The binder covers a largely helical surface of an SCP-2 sterol transfer family protein from Micromonospora, where nonpolar side chains lie alongside threonines, glutamates and several arginines, bordered by proline-rich loops.

Target sequence: MSASIEEFLGELADCPYLQRLARVDGTIRLDLTEDGQIHHWHITITSGTITVSRENRPADCILHGDKALLDAAARGERNLTTAWLTRNLVLEGRVELFRLLERLFPGPPAARNPRDLVPPPSGGQQ

Starting binder: MLDVFEKLLWLLKTEEEEEPEFGDEYAQLINALKNFIASKDKKGKKKSKKELKKILKKFEKDYESEIYYIIEAILFVINNV

The predicted pose of the binder on its target:
């Protein structure tokens, strides 16, 4: 479980192969705002392999949003699709690339149990 | 609002194409969402939201975890209109 987006991306880049991205080729740039500054991560996806840099370069899909939101998503605490739909994230270009990357984030879709985002019954300790 | 629903329909259509095994289920979900969007009054909206939620629960049970975030996003949107 990653504490931050940079840790999460690093873990993905360390994987020799990501089957869910097997049919994916393209680039994504994250422009994440923290304390009034924009931080860049440039992600290259090549048929199941991810590489990540801190360069501000063009990309097929560009995501704009708060770094705190992406950090929370890396912890499985936020749904990035909801954030996009409610304009808390802005996407440019090939939006389908972001969707495919999002499937790798933890939380219910990535956590082996889709019910992890359903609030646990806090009154019923097991 | 139209922008959000267009995004949702696009997402669901893309998933339908990527998961042909569940194509009928995705088609049901797309139709239910279209009915929700088309409803013009509070009563119709409430009724179609109820039907949509029922389909989403079946969908959640029958699908692998990788699309759960889309299901959750749909629920968020329809509960806030």
């Amino acid at each position: 479980m990653s504490a931050s987006i940079e840790e999460f991306l690093g873990e993905l880049a360390d994987c020799p192969y990501l089957q869910r991205l097997a049919r994916v080729d393209g680039t994504i740039r994250l422009d994440l705002t923290e304390d009034g500054q924009i931080h860049h991560w440039h992600i290259t996806i090549t048929s199941g392999t991810i590489t990540v840099s801190r360069e501000n370069r063009p990309a097929d899909c560009i995501l704009h949003g708060d770094k705190a939101l992406l950090d929370a998503a890396a912890r499985g605490e936020r749904n990035l699709t909801t954030a996009w739909l409610t304009r808390n994230l802005v996407l440019e270009g090939r939006v389908e690339l972001f969707r495919l990357l999002e499937r790798l984030f933890p939380g219910p879709p990535a956590a082996r149990n889709p019910r992890d985002l359903v609030p646990p019954p806090s009154g019923g300790q097991q | 609002m139209l922008d959000v629903f267009e995004k949702l329909l696009w997402l669901l259509k893309t998933e339908e194409e990527e998961e042909p095994e569940f194509g009928d289920e995705y088609a049901q979900l797309i139709n239910a969402l279209k009915n929700f969007i088309a409803s013009k009054d509070k009563k119709g909206k409430k009724k179609s939201k109820k039907e949509l939620k029922k389909i989403l629960k079946k969908f959640e049970k029958d699908y692998e975890s990788e699309i759960y975030y889309i299901i959750e996003a749909i629920l968020f949107v329809i509960n806030n209109v």

All structures and outcomes here are computed predictions, and none comes from a measured affinity. Each design mutates the working design, the best binder so far, and is compared with it.

## Design 1: L11F/E60K

Binder L11, in helix 1, rests against target R99, while E60, in helix 3, grazes target R115. Should L11F/E60K bind worse than the working design?

Yes, it is predicted to bind worse, and the starting binder stays. The variant cannot be placed reliably on the target. A bulky ring at 11 or a positive charge near an arginine could be responsible.

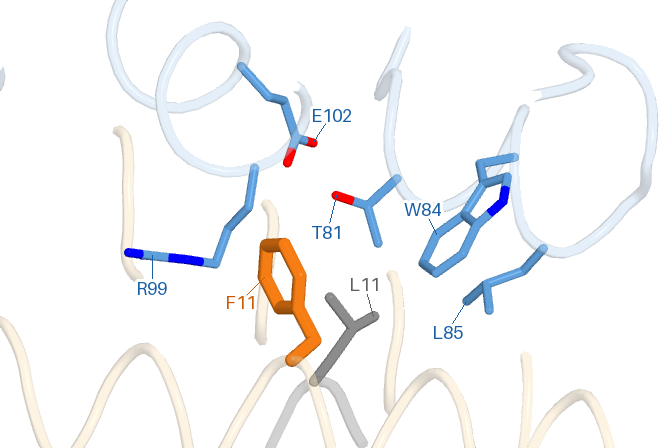
L11F with target T81, W84, L85 and R99, showing the old side chain in gray, the new in orange and target residues in blue. Throughout, dashed lines are the polar contacts of just the one model drawn; the text counts only contacts that most of the models share.

## Design 2: F76Y

Binder F76, in helix 4, lies against target T82 and T86. Would F76Y tighten or loosen the grip?

Likely neither, by prediction, so F76 stays. The binder shifts, tyrosine touches only T86, and binder Y68 leaves target L117. The added hydroxyl seems tolerated but unrewarded.

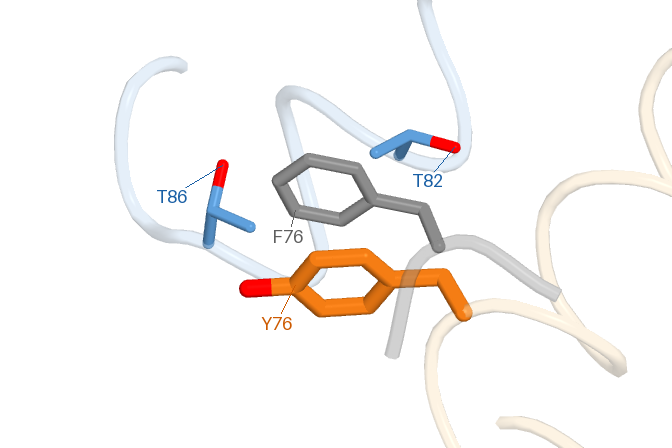
F76Y with target T82 and T86.

## Design 3: E15F/Y69R

Binder E15, in helix 1, forms salt bridges with target R99 and R103. Y69, in helix 4, contacts target N79 and E102, and its backbone hydrogen-bonds to that asparagine. True or false: E15F/Y69R would favor binding?

False; predicted binding is about the same, and neither mutation is kept. The variant's placement is too uncertain to show whether a gain offsets a loss.

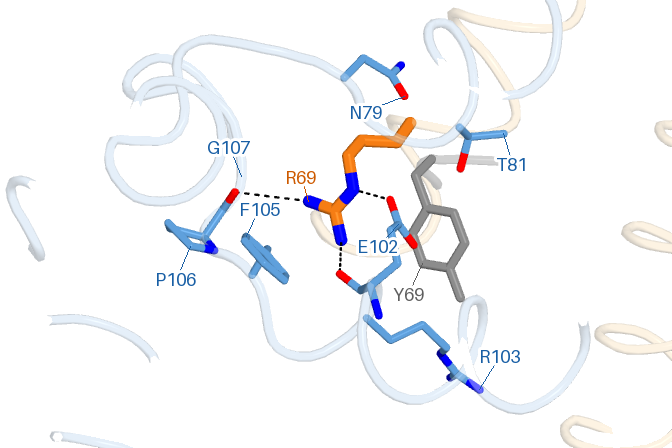
Y69R with target N79, E102, R103 and F105.

## Design 4: L11V/S65A

Binder L11 leans on target R99, and loop residue S65 has no lasting contact. Should L11V/S65A bind worse?

No, it should bind about the same in the model, so the working design stands. As the binder shifts, V11 reaches target T81 and W84, A65 brushes target G107, and binder Y69 hydrogen-bonds to the backbone of target G76. Binder T14 and E18 lose target R99, and Y68 loses target L117, so the changes may cancel.

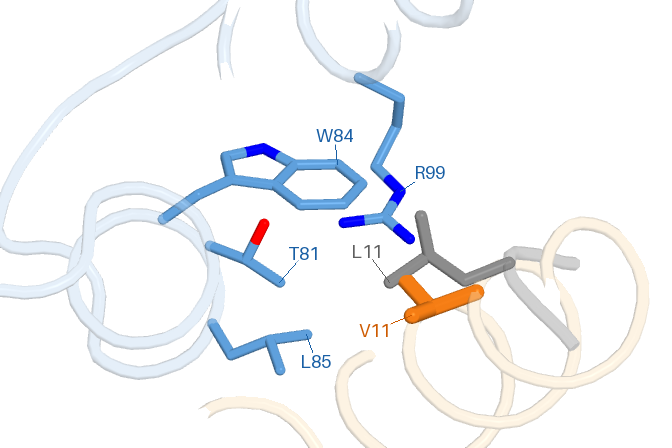
L11V with target T81, W84, L85 and R99.

## Design 5: E66D/Y69K

Binder loop residue E66 pairs with target R20, and Y69 lies against target N79 and E102. Would E66D/Y69K tighten or loosen the grip?

Tighten it, the prediction says, and this becomes the working design. In a shifted pose, D66 keeps the R20 salt bridge and K69 keeps the backbone bond to target N79. Lysine adds a salt bridge with target E102 and hydrogen bonds to the backbone of target E102 and F105. Its positive tip plausibly suits these oxygens, though D66 may contribute too.

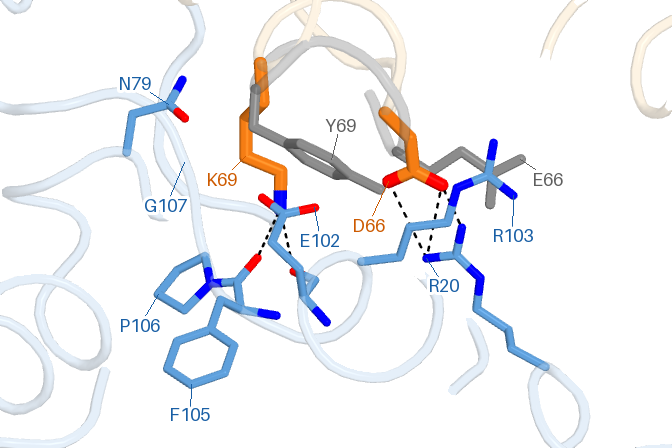
E66D/Y69K with target R20, N79, E102 and F105.

## Design 6: K69E

Binder K69 engages the side chain of target E102 and the nearby backbone. True or false: K69E would favor binding?

False; it is predicted to disfavor binding, so K69 stays. The pose shifts and binder L11 gains target W84. Glutamate keeps the backbone bond to target N79 but loses the lysine's other polar bonds and brings negative charge close to E102, the likely cause.

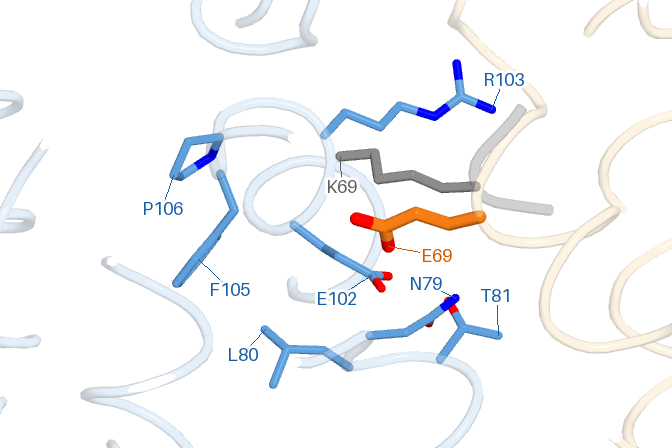
K69E with target N79, E102 and F105.

## Design 7: L8M

Binder L8, in helix 1, sits against target L85. Should L8M bind worse?

No, it is expected to bind better, and M8 joins the working design. Methionine still touches L85, while a shift brings binder L11 onto target W84 and pairs binder E18 with target R103. The flexible, unbranched side chain may let the helix settle more comfortably.

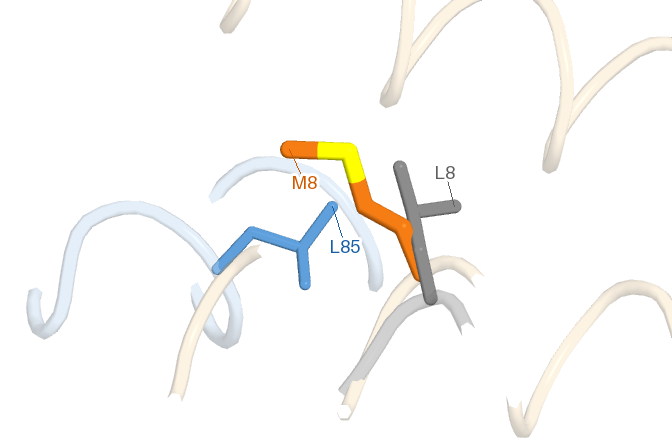
L8M with target L85.

## Design 8: L11Y/E18D

Binder L11 now nestles among target T81, W84, L85 and R99, while E18, also in helix 1, pairs with target R103. Would L11Y/E18D tighten or loosen the grip?

Loosen it, according to the model, so both are dropped. Y11 retains only T81 and R99, the shorter D18 switches to R99, and binder K69 fits less closely against target E102. The ring may suit this pocket poorly, but its effect cannot be separated from that of D18.

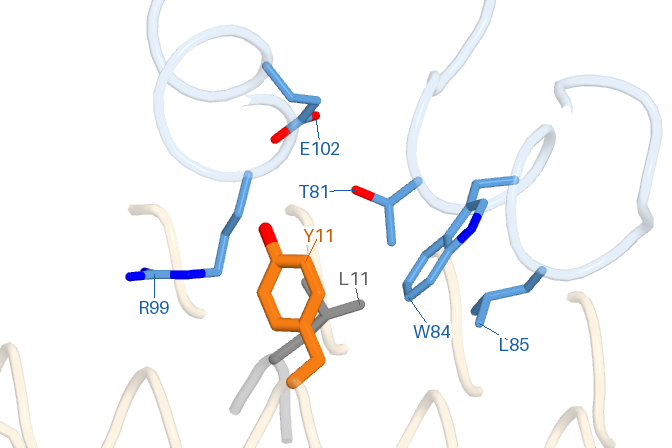
L11Y with target T81, W84, L85 and R99.

## Design 9: D66Y/N79Q

Binder D66 now forms salt bridges with target R20 and R103 and lies against the latter. The binder's own N79, in helix 4, has no regular target contact. True or false: D66Y/N79Q would favor binding?

False; computed binding hardly changes, and neither is kept. The binder shifts and Q79 still finds no partner. Y66 loses both salt bridges but lies against R103, where an aromatic ring beside an arginine may compensate.

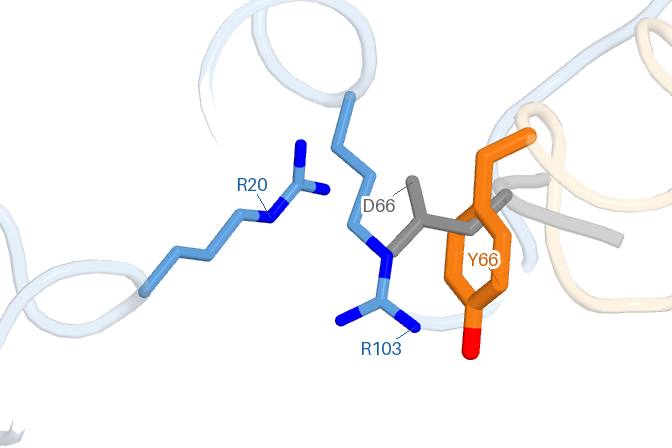
D66Y with target R20 and R103.

## Design 10: A73I

Binder A73, in helix 4, sits against target T81 and T82. Should A73I bind worse?

Yes, far worse by prediction, so A73 stays. No dependable pose emerges. The helix probably approaches the threonines too closely to fit a larger, branched side chain.

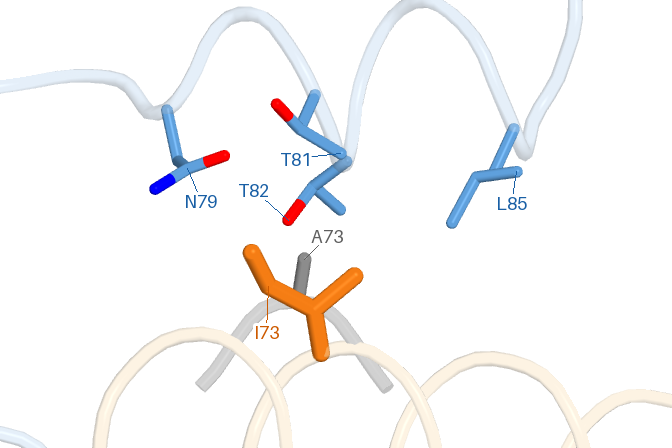
A73I with target T81 and T82.

## Design 11: Y68R

Binder Y68, in helix 4, rests on target P108. Would Y68R tighten or loosen the grip?

Neither, the model suggests, and Y68 stays. Arginine only skims P108. Binder L11 loses target W84, E18 loses target R103, and K69 lies less snugly against target E102. The contacts do not explain why these losses cost so little.

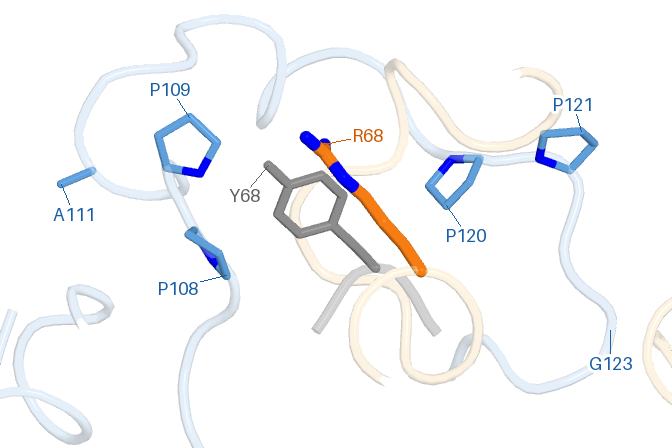
Y68R with target P108, P109 and A111.

## Design 12: D66S/K69L

Binder D66 pairs with target R20 and R103, while K69 bonds to target N79, E102 and F105. True or false: D66S/K69L would favor binding?

False; weaker binding is predicted, and both are discarded. S66 just grazes R103, and L69 keeps only the backbone bond to target N79. The shifted binder also loses its E18 and Y68 contacts with target R103 and P108, respectively. Removing both charged partners likely hurts, in unknown shares.

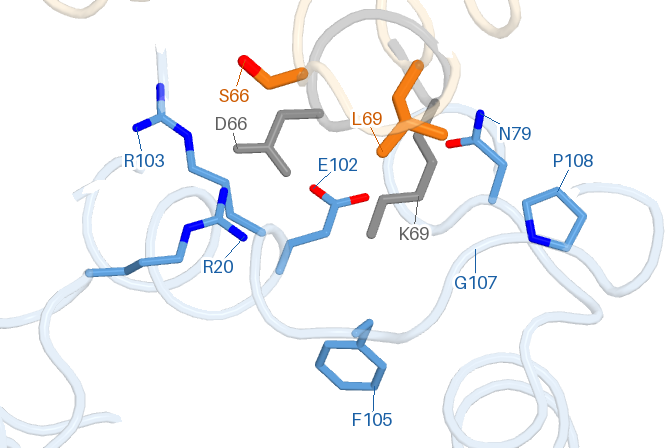
D66S/K69L with target R20, N79, E102 and R103.

## Design 13: D66L

Binder D66 sets its negative charge by target R20 and R103. Should D66L bind worse?

Yes, it is modelled as worse, so D66 stays. Leucine rests on target E102, which loses its salt bridge with binder K69. Binder L11 loses target W84, though Y63 gains target A111. Unlike tyrosine, leucine abandons both arginines, and it may also disturb the lysine's site.

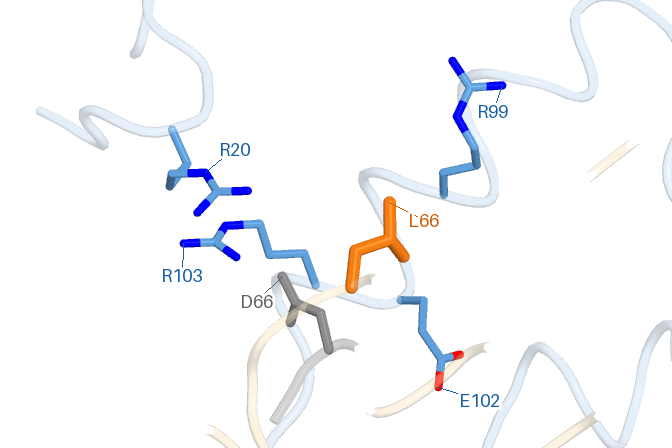
D66L with target R20, E102 and R103.

## Design 14: I74E

Binder I74, in helix 4, makes only glancing contact with target L85. Would I74E tighten or loosen the grip?

Loosen it greatly, the prediction says, so I74 stays. The variant has no trustworthy pose. So slight a contact hardly explains this; isoleucine may support the binder's own core, where a charge would be costly.

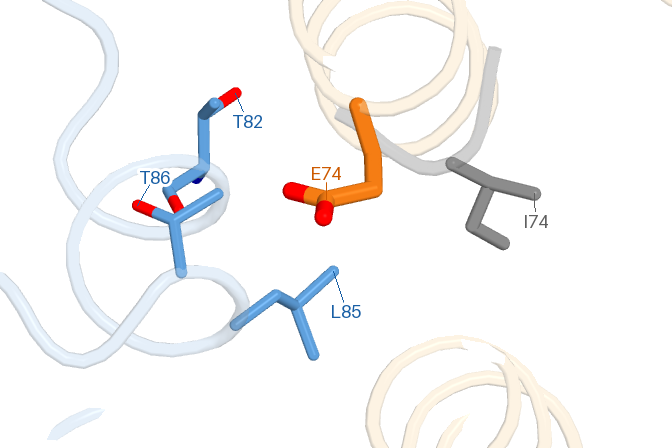
I74E, overlaid on the earlier design's pose, with target T82, L85 and T86.

## Design 15: L11N/A73T

Binder L11 touches target T81, W84, L85 and R99, and A73 meets target T81 and T82. True or false: L11N/A73T would favor binding?

False; it is expected to disfavor binding strongly, and neither is kept. The complex cannot be modelled with confidence. Asparagine may forfeit nonpolar packing, threonine may crowd position 73 as isoleucine seemed to, or both.

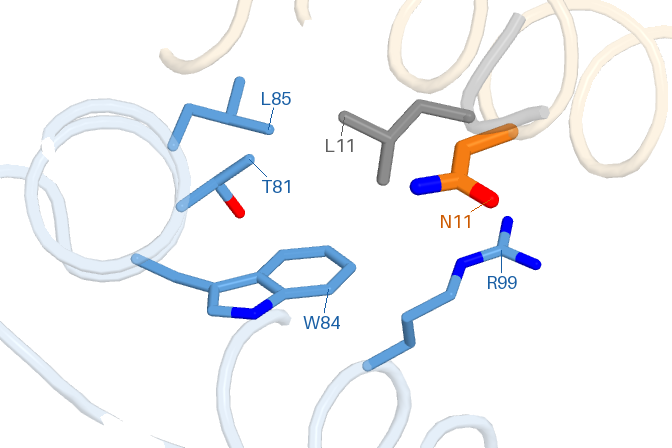
L11N with target T81, W84, L85 and R99.

## Design 16: T14S/E64P

Neither binder T14, in helix 1, nor loop residue E64 holds a consistent target contact in the working design. Should T14S/E64P bind worse?

No, it is predicted to bind better, and both mutations are carried forward. The pose shifts, S14 meets target R99, and binder D66 no longer lies against target R103. P64 stays clear of the target. Serine may allow a closer approach or proline may stiffen the loop, but neither is tested alone.

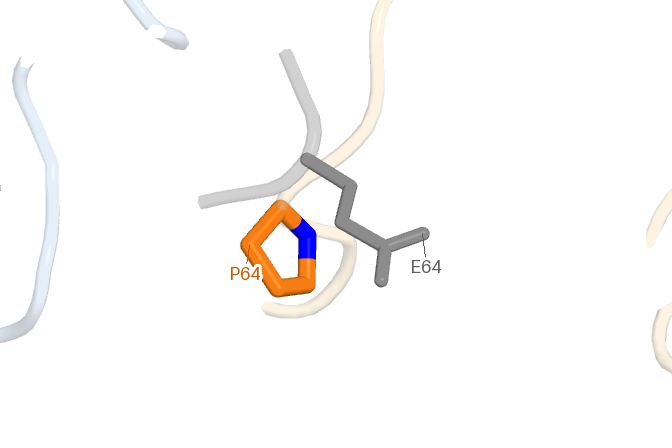
E64P, with the old binder overlaid on the new pose and no target residue near enough to draw.

## Design 17: G44A

Binder G44, in helix 3, makes no persistent contact with the target. Would G44A tighten or loosen the grip?

Likely neither, as computed, so G44 stays. The binder shifts and its Y68 loses target A111. Alanine generally favors helices, but it finds no target partner here.

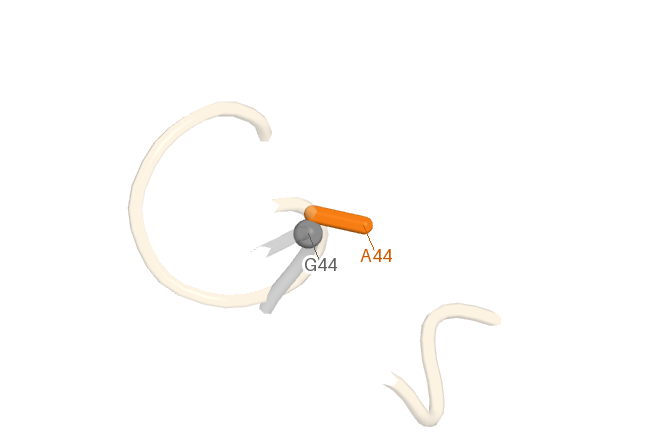
G44A, with the old binder overlaid on the new pose and no target residue near enough to draw.

## What the target wants

The best binder is design 16, carrying L8M/T14S/E64P/E66D/Y69K. It has a confidently modelled interface and is predicted to bind far better than the start.

Final binder: MLDVFEKMLWLLKSEEEEEPEFGDEYAQLINALKNFIASKDKKGKKKSKKELKKILKKFEKDYPSDIYKIIEAILFVINNV

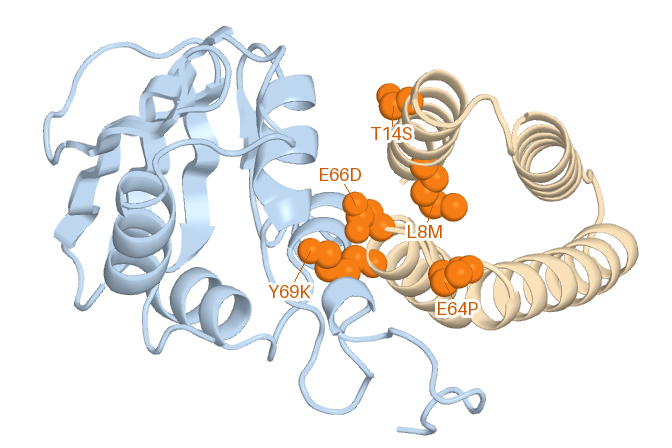
The final complex, with the target in pale blue, the binder in pale orange and side chains that differ from the start as orange spheres.

The predictions favor nonpolar packing from binder helix 1: V4 and M8 on target L85, W10 against target W84, V95, E96 and R99, and a medium aliphatic side chain at 11. Methionine outperforms leucine at 8. Designs with an aromatic residue or asparagine at 11 fare worse, though always with a second mutation.

In helix 4, they favor a small alanine at 73 against target T81 and T82, and lysine at 69 to meet target E102 and the nearby backbone oxygens. Position 76 accepts either phenylalanine or tyrosine, and 68 tolerates arginine.

Around this center, the final model pairs binder acids with target arginines: D3 with R87, E15 with R99, E18 with R99 and R103, and D66 with R20 and R115. Tyrosine seems tolerated at 66, while S14 and P64 are supported only as a pair. The predictions argue against leucine at 66, negative charge at 69 and, most strongly, branched bulk at 73 or glutamate at 74.